The target, an autophagy-related protein from Heterotrichida: MSKSEIKEFKEKTPIEERKAKAAQMLQDNTDKFPIVLLRSKTCKYSLPAHKFIIDGNMTVGGFICAVRKYLWLKPTEGLYLYLQDTLPMLNVKLSDLYRTYSDPDGFLYMVYTNQEDKGF

The starting design, an 89-residue minibinder: GVVLRYVKDDDGDDDDIGYYVIQNNDDIEEQIKSAYEVFLAMILKQERKYLRKLKKSKEDPEEIIKAFLKIKKNYFKKFKALVKKILSQ

Modelled complex:
Amino acid sequence: MSKSEIKEFKEKTPIEERKAKAAQMLQDNTDKFPIVLLRSKTCKYSLPAHKFIIDGNMTVGGFICAVRKYLWLKPTEGLYLYLQDTLPMLNVKLSDLYRTYSDPDGFLYMVYTNQEDKGF
Amino acid sequence: GVVLRYVKDDDGDDDDIGYYVIQNNDDIEEQIKSAYEVFLAMILKQERKYLRKLKKSKEDPEEIIKAFLKIKKNYFKKFKALVKKILSQ
């Protein structure tokens, strides 16, 4: 599911550019972790950008709340963040996910969607 | 509350010209500035989309403009609701 969006992004953005951007973000923002959050092809919401850098003590749940706020989502509207085609637990710290799952280019890759398992 | 601070990249392409720093900030003024900046970014993204439609679509230009204005009105309504919520916290 999320692998298609990540593959397309990586094909359009050469690895040297991706590495340089991650390094710049890390240099400019100490003690934070760079994330590329991509929109699922079926998601009806769209953020104005896909690069973020976040305090590592923020949990997955905290990150979801921030995205919901700036997408203007109502309480009845769903938002799901996928990592490695799975939904990480809400209480997990983003620093732990970055340490375990970051890409060789320096970004943690996630995909957002409005529907759980929409691809089915 | 959580604030998104935009960092512009002057040499980026149209789709990805910068990034957001996400941080906790209880300053009401900073929260409103963040809400406004995100609102503007969303409007700009829609504006770019609709300008491309006007340039290359064979659809009636008036209908394309009307659709764009409707989206702007909707986004502004949602932005106002967020600002009111921030002010009432």
């Amino acid at each position: 599911m999320s692998k298609s969006e990540i593959k397309e992004f990586k094909e359009k953005t050469p690895i040297e550019e991706r590495k340089a951007k991650a390094a710049q973000m890390l240099q400019d923002n100490t003690d934070k972790f760079p994330i590329v959050l991509l929109r699922s092809k079926t998601c009806k919401y769209s953020l104005p950008a896909h690069k973020f850098i976040i305090d590592g003590n923020m949990t997955v749940g905290g990150f979801i709340c921030a995205v919901r706020k700036y997408l203007w989502l109502k309480p009845t509207e769903g938002l799901y963040l996928y990592l490695q085609d799975t939904l990480p637990m809400l209480n997990v710290k983003l620093s732990d996910l970055y340490r375990t799952y970051s890409d060789p280019d320096g970004f943690l890759y996630m995909v957002y969607t409005n529907q759980e398992d929409k691809g089915f | 509350g959580v604030v998104l601070r935009y960092v512009k990249d002057d040499d980026g392409d149209d789709d990805d010209i910068g990034y957001y720093v996400i941080q906790n900030n209880d300053d009401i003024e900073e929260q409103i500035k963040s809400a406004y900046e995100v609102f503007l970014a969303m409007i700009l993204k829609q504006e770019r989309k609709y300008l491309r439609k006007l340039k290359k679509s064979k659809e009636d230009p008036e209908e394309i403009i009307k659709a764009f204005l409707k989206i702007k009105k909707n986004y502004f309504k949602k932005f106002k609701a967020l600002v009111k919520k921030i002010l009432s916290q």

The binder's second strand runs along a target strand, making backbone hydrogen bonds to the target's K51 and I53. Beside that strand lies a largely hydrophobic stretch of target surface: L47, P48 and A49 in a loop, F52 and I54 on the strand itself, and F63, A66, Y70 and L71 on a helix, with W72 just beyond. The binder's strands and first helix cover much of this area, while its second helix reaches W72. An acidic binder loop forms salt bridges with the target's K21 and K51.

All structures and binding effects described here are computed, and none has been measured. Each mutant is built on the working design, meaning the best one so far, and compared with it.

The first mutant changes I to E at position 22 and M to Y at position 42. Predicted binding is much weaker. The binder's I22, on the second strand, sat among the target's F52, I54, M58 and F63, and M42, on the first helix, met target P48, L71 and W72. The mutant cannot be placed reliably on the target. Burying a charge among those hydrophobic residues is a likely cause, though the bulkier tyrosine may contribute.

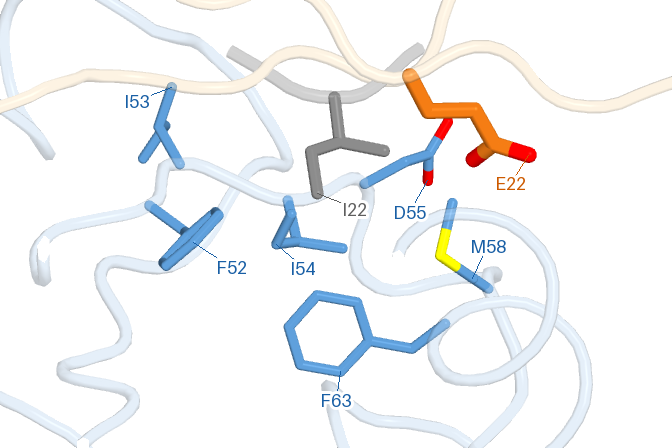
I to E at binder position 22 near target F52, I54, M58 and F63, with the old side chain gray, the new one orange and target residues blue. Only one of the repeated predictions is pictured each time, with dashes for its possible hydrogen bonds; a bond that most other predictions lack is treated as absent in the text.

Y to F at position 20, together with V to F at position 38, comes out ahead in the prediction. On the second strand, F20 keeps the tyrosine's contacts with target P48, A49 and F52. On the first helix, V38 reached only the target's Y70, whereas F38 also reaches L47, P48 and L71. Better filling of this hydrophobic patch plausibly explains the gain, although neither mutation is tested alone. Both enter the working design.

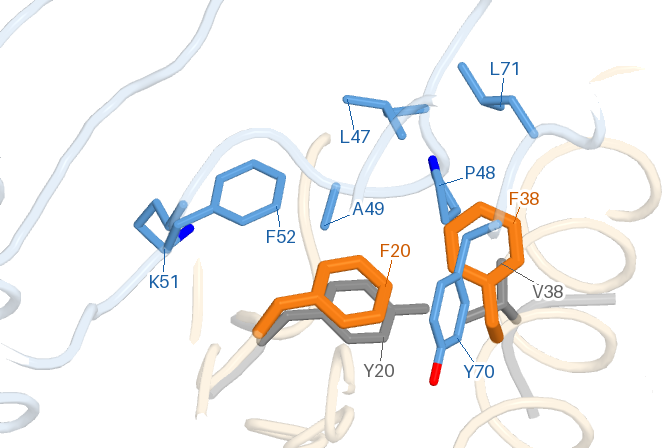
Y to F at position 20 and V to F at position 38, with target L47, P48, F52, Y70 and L71.

Changing Q to N at position 23 and F to I at position 38 is predicted to impair binding. N23, on the second strand, makes a hydrogen bond to target K32, which glutamine only grazed. But I38 holds on to the target's Y70 alone, suggesting that a short, branched side chain cannot span the patch as the ring does.

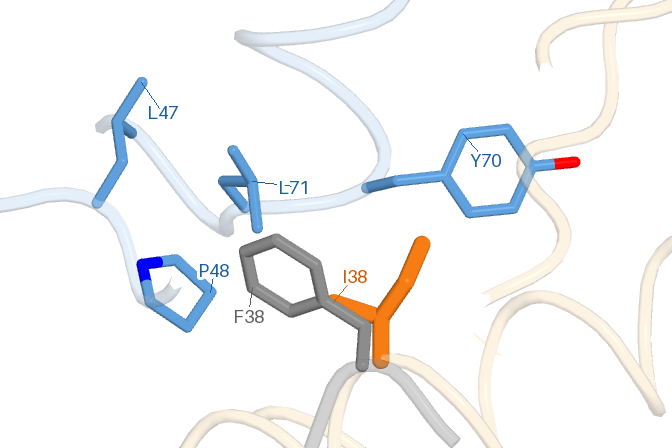
F to I at position 38, beside target L47, P48, Y70 and L71.

With D to A at position 13 and F to G at position 20, the design ranks far lower. Position 13, in the binder's loop, has little contact in either form. G20 keeps the backbone hydrogen bonds to target K51 and I53 but has no side chain to lay against P48, A49 and F52. That lost packing, perhaps with glycine's extra flexibility in a strand, is the likelier cause.

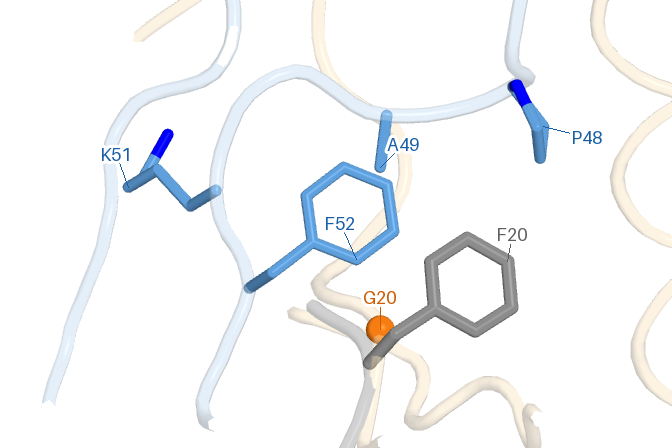
F to G at position 20, with target P48, A49, K51 and F52.

Next come L to I at position 4 and F to N at position 38, and the predicted effect is strongly negative. L4, on the binder's first strand, touched target A66 and Y70, right beside the patch under F38. No dependable model of the complex emerges. Small, polar asparagine seems a poor substitute for a ring on this greasy surface, but its effect cannot be separated from that of isoleucine.

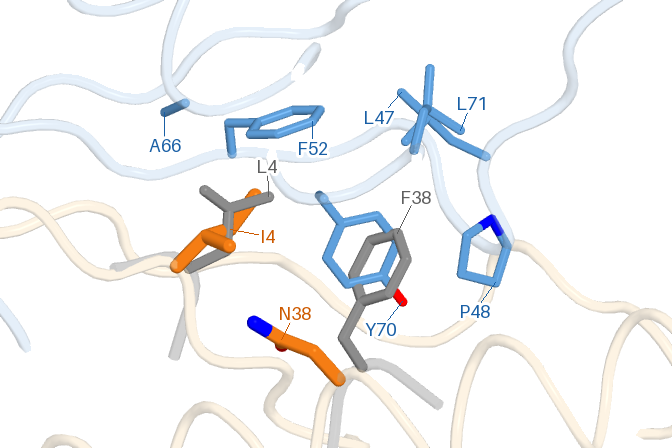
L to I at position 4 and F to N at position 38, among target L47, P48, A66, Y70 and L71.

Y to P at position 19 and K to L at position 78 give weaker predicted binding. From the second strand, Y19 lay against target M25, K51 and I53 and hydrogen-bonded to N29. Proline retains only the K51 contact, and it generally fits poorly in strands. On the second helix, position 78 meets target W72 either way, so suspicion falls mainly on the proline.

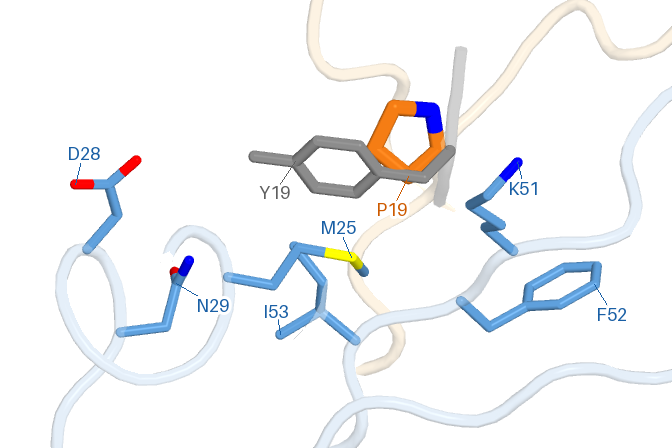
Y to P at position 19, near target M25, N29, K51 and I53.

A mutant with F to W at position 20 and K to G at position 85 comes out behind in the prediction. Although larger, W20 touches less of the target, keeping F52 and the strand pairing but losing P48 and A49. G85 gives up the contact that lysine made from the second helix to target W72. Either loss could matter.

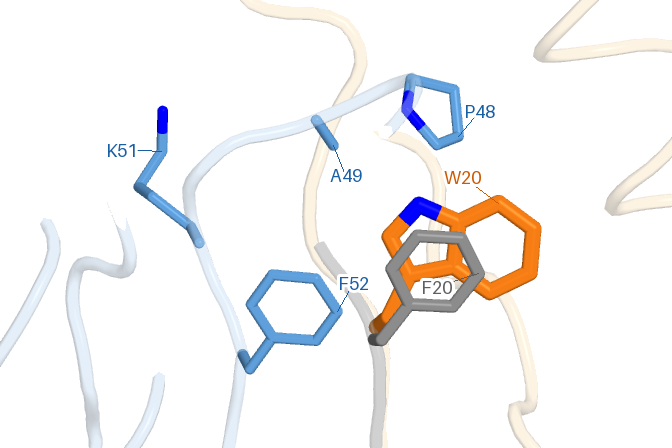
F to W at position 20, alongside target P48, A49 and F52.

Predicted binding is much weaker after L to T at position 4 and L to K at position 82. T4 adds a hydrogen bond to target Y70 but no longer reaches A66. On the second helix, L82 rested against target K69, Y70 and W72, while K82 only brushes K69, a residue of like charge. Both mutations put polar groups where leucines made nonpolar contact, and the new hydrogen bond apparently cannot compensate.

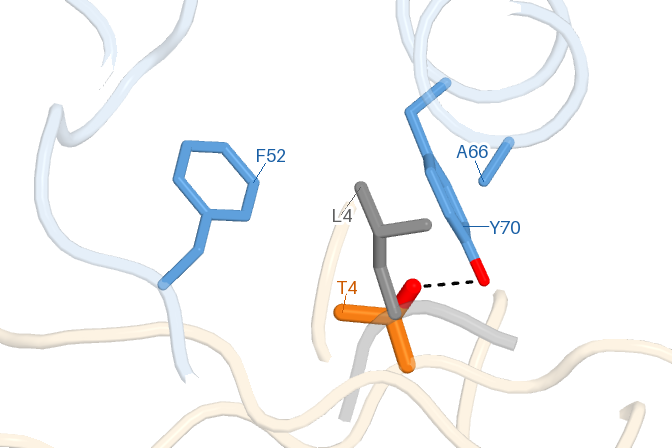
L to T at position 4, with target F52, A66 and Y70.

Pairing V to F at position 2 with F to L at position 38 ranks far lower. On the first strand, V2 touched target M58 and A66 and made a backbone hydrogen bond to K69. F2 keeps only A66 and picks up C65. Meanwhile, L38 trades the target's L47 and L71 for W72. The ring at position 2 may be too bulky and the leucine too short, but their shares are unknown.

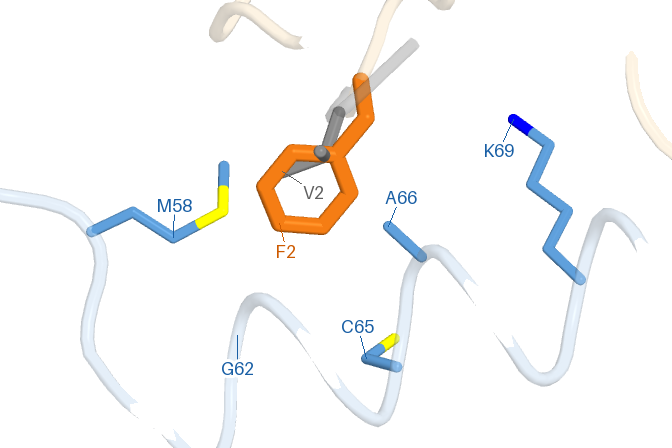
V to F at position 2, near target M58, C65, A66 and K69.

For D to S at position 9 and F to L at position 20, the predicted effect is negative. In the binder's loop, the salt bridge from D9 to target K21 becomes a hydrogen bond. L20 meets the same target residues as phenylalanine, though the neighboring binder Y19 loses its hydrogen bond to target N29. The cost could lie in these polar changes or in a less snug fit of leucine.

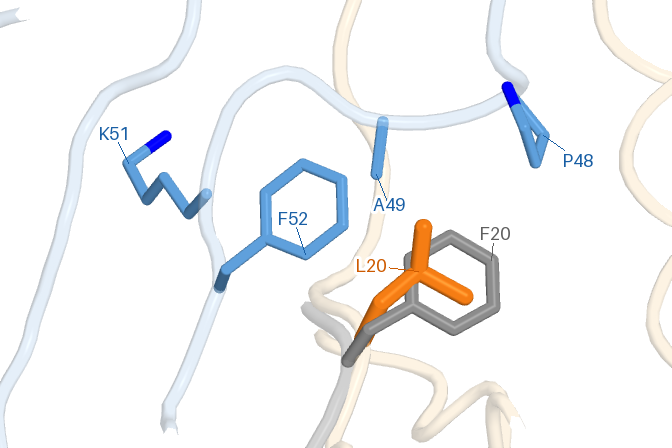
F to L at position 20, next to target P48, A49 and F52.

L to F at position 4 plus F to Y at position 38 is predicted to impair binding. F4 adds contacts with target F52 and V67. Y38 hydrogen-bonds to the backbone of target Y70 and reaches W72, but leaves L47 and L71. The hydroxyl may draw the ring away from those leucines, or the enlarged position 4 may crowd it. New contacts alone do not guarantee a better prediction.

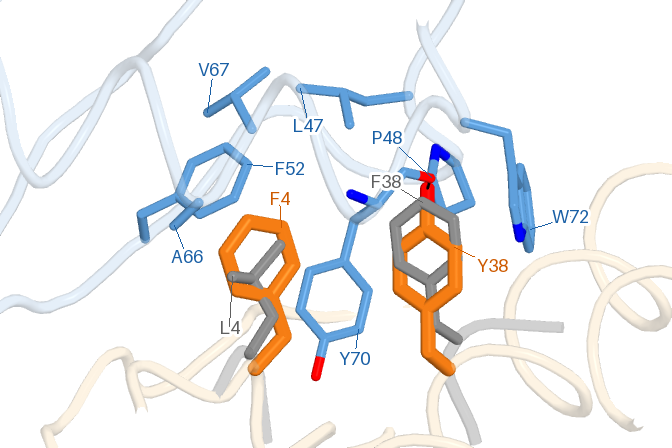
L to F at position 4 and F to Y at position 38, with target L47, F52, V67, Y70 and W72.

D to G at position 15 and L to F at position 82 leave predicted binding about the same. The binder's loop loses a salt bridge to target K12, while F82 covers target K69, Y70 and W72 as leucine did. Perhaps that salt bridge is dispensable and either hydrophobic residue will serve, or perhaps the effects cancel. The working design stays as it is.

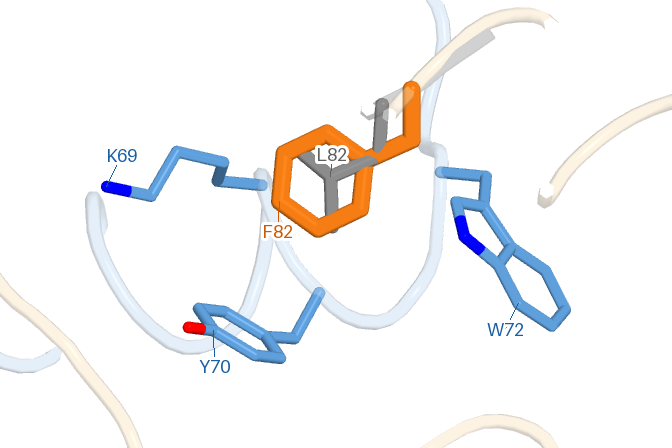
L to F at position 82, beside target K69, Y70 and W72.

The combination of D to A at position 16 and S to W at position 34 comes out far behind in the prediction. D16, in the loop, had a hydrogen bond to target H50 and a salt bridge to K51. S34, on the first helix, sat against target Y70. The mutant's placement is too uncertain to read contacts from, but alanine's side chain cannot make those polar links, and tryptophan may well lack room.

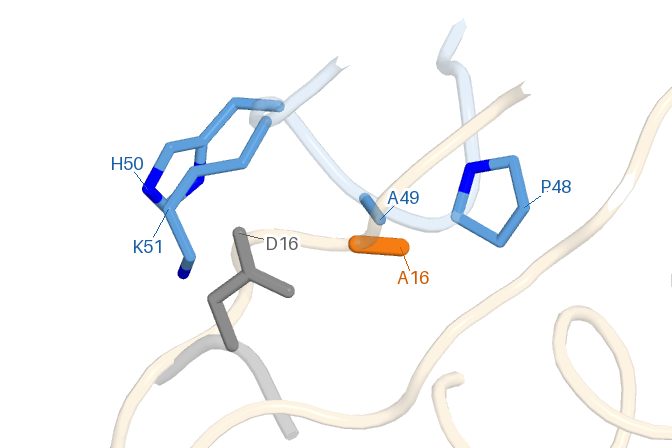
D to A at position 16 near target H50 and K51, with the mutant overlaid on the working design's pose.

D to S at position 9, this time with F to V at position 20, ranks lower. S9 hardly reaches target K21, so the salt bridge is gone. V20 preserves the strand pairing and the contact with target F52 but loses P48 and A49. Valine suits strands, yet it may be too short here, and the missing charge could add to the cost.

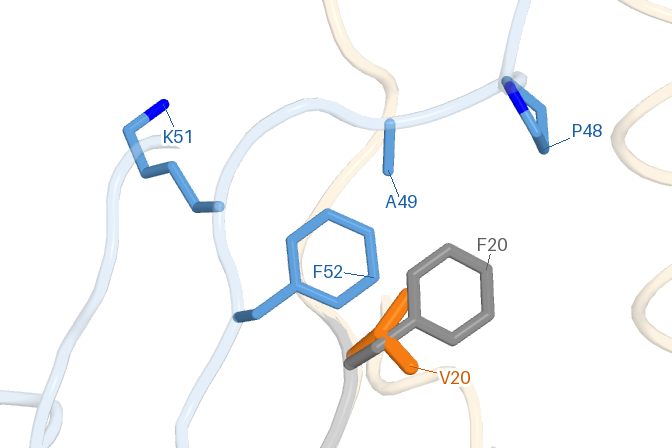
F to V at position 20, with target P48, A49, K51 and F52.

With Y to I at position 75 and K to N at position 78, predicted binding is stronger. Both sit on the binder's second helix. Position 75 has no lasting target contact before or after, and N78 lies against target W72 as lysine did, so the contacts do not explain the gain. The working design takes on both mutations.

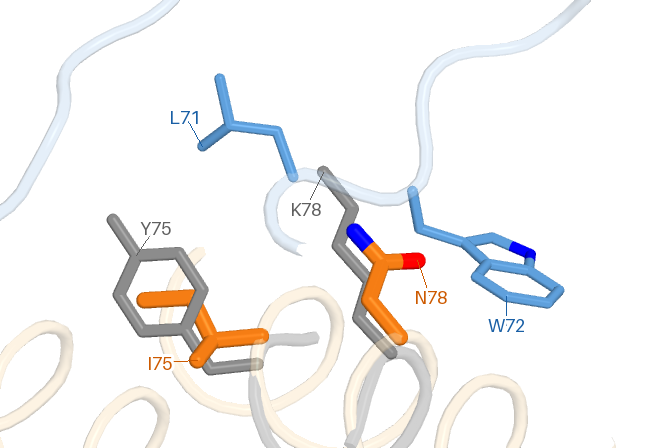
Y to I at position 75 and K to N at position 78, with target L71 and W72.

D to N at position 16 and F to M at position 38 have a negative predicted effect. N16 hydrogen-bonds to target H50 but, being neutral, loses the salt bridge to K51. M38 keeps target P48 and Y70 while missing L47 and L71. A flexible chain seems to cover this patch less well than a ring, although the lost charge may also count.

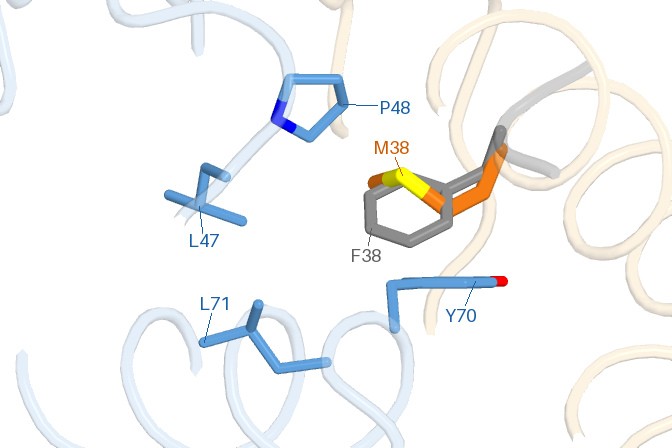
F to M at position 38, among target L47, P48, Y70 and L71.

Mutating R to A at position 5 and A to E at position 41 is predicted to impair binding severely. R5, on the first strand, made only glancing contact with target N29, while A41, on the first helix, sat directly against target P48. The prediction settles on no trustworthy binding arrangement. A long, charged glutamate in a tight nonpolar spot is the more probable culprit.

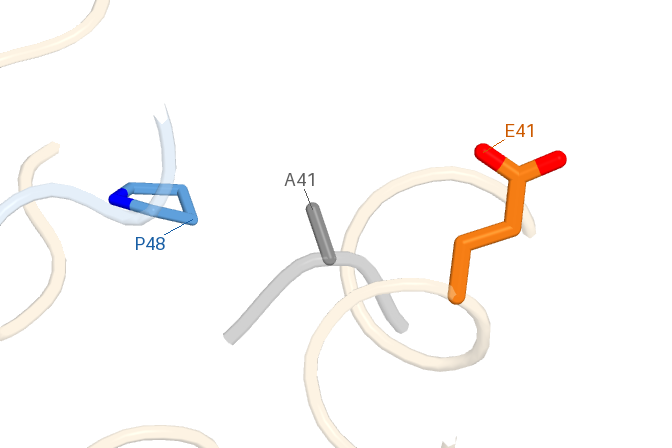
A to E at position 41 beside target P48, with the mutant overlaid on the working design's pose.

I to V at position 22 with S to A at position 34 ranks higher. V22 keeps isoleucine's contacts with target F52, I54 and F63, and its backbone now bonds to D55 as well as I53. A34 gives up serine's hydrogen bond to target Y70 and only skims that residue. Longer strand pairing could explain the gain, as could alanine's preference for helices. Both mutations are kept.

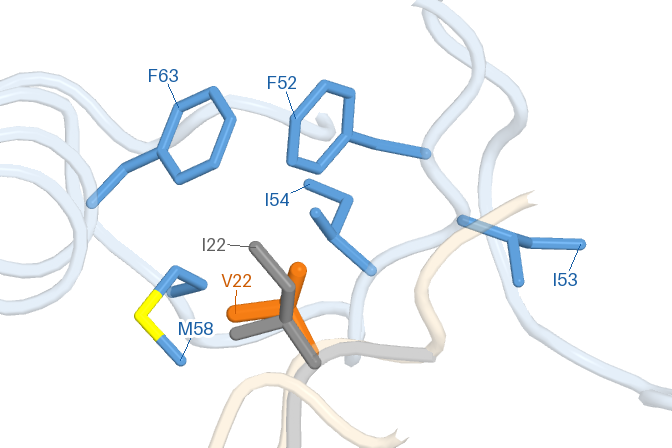
I to V at position 22, with target F52, I53, I54 and F63.

That working design is the best overall, with predicted binding much stronger than at the start. It carries Y to F at position 20, I to V at 22, S to A at 34, V to F at 38, Y to I at 75 and K to N at 78.

Its sequence: GVVLRYVKDDDGDDDDIGYFVVQNNDDIEEQIKAAYEFFLAMILKQERKYLRKLKKSKEDPEEIIKAFLKIKKNIFKNFKALVKKILSQ

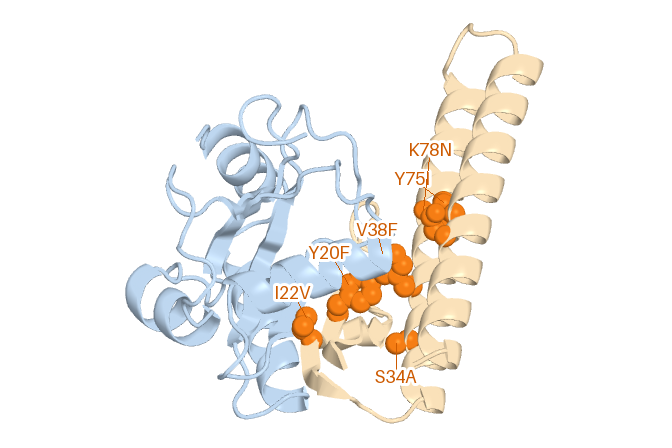
The whole final complex, with the target pale blue, the binder pale orange and the side chains that differ from the start as orange spheres.

For this target, the predictions favor a binder strand that pairs with the target backbone at K51, I53 and D55, supported by well-fitted hydrophobic side chains. Because the mutations come in pairs, each preference is an inference. Binder position 20 does best with phenylalanine over target P48, A49 and F52, and position 22 with a compact, branched residue such as valine against target F52, I54 and F63. Tyrosine at binder position 19 covers the other face of the strand. From the first helix, phenylalanine at position 38 spans target L47, P48 and Y70, and every mutant that replaces it ranks lower.

Around that core, the predictions favor valine at binder position 2, leucine at 4, small residues at 34 and 41, and leucine or phenylalanine at 82, facing target W72. They also favor keeping aspartates at binder positions 9 and 16, opposite target K21 and K51. They argue against charges at binder positions 22, 41 and 82, polar residues at 4 and 38, bulky rings at 2 and 34, and glycine or proline in the pairing strand.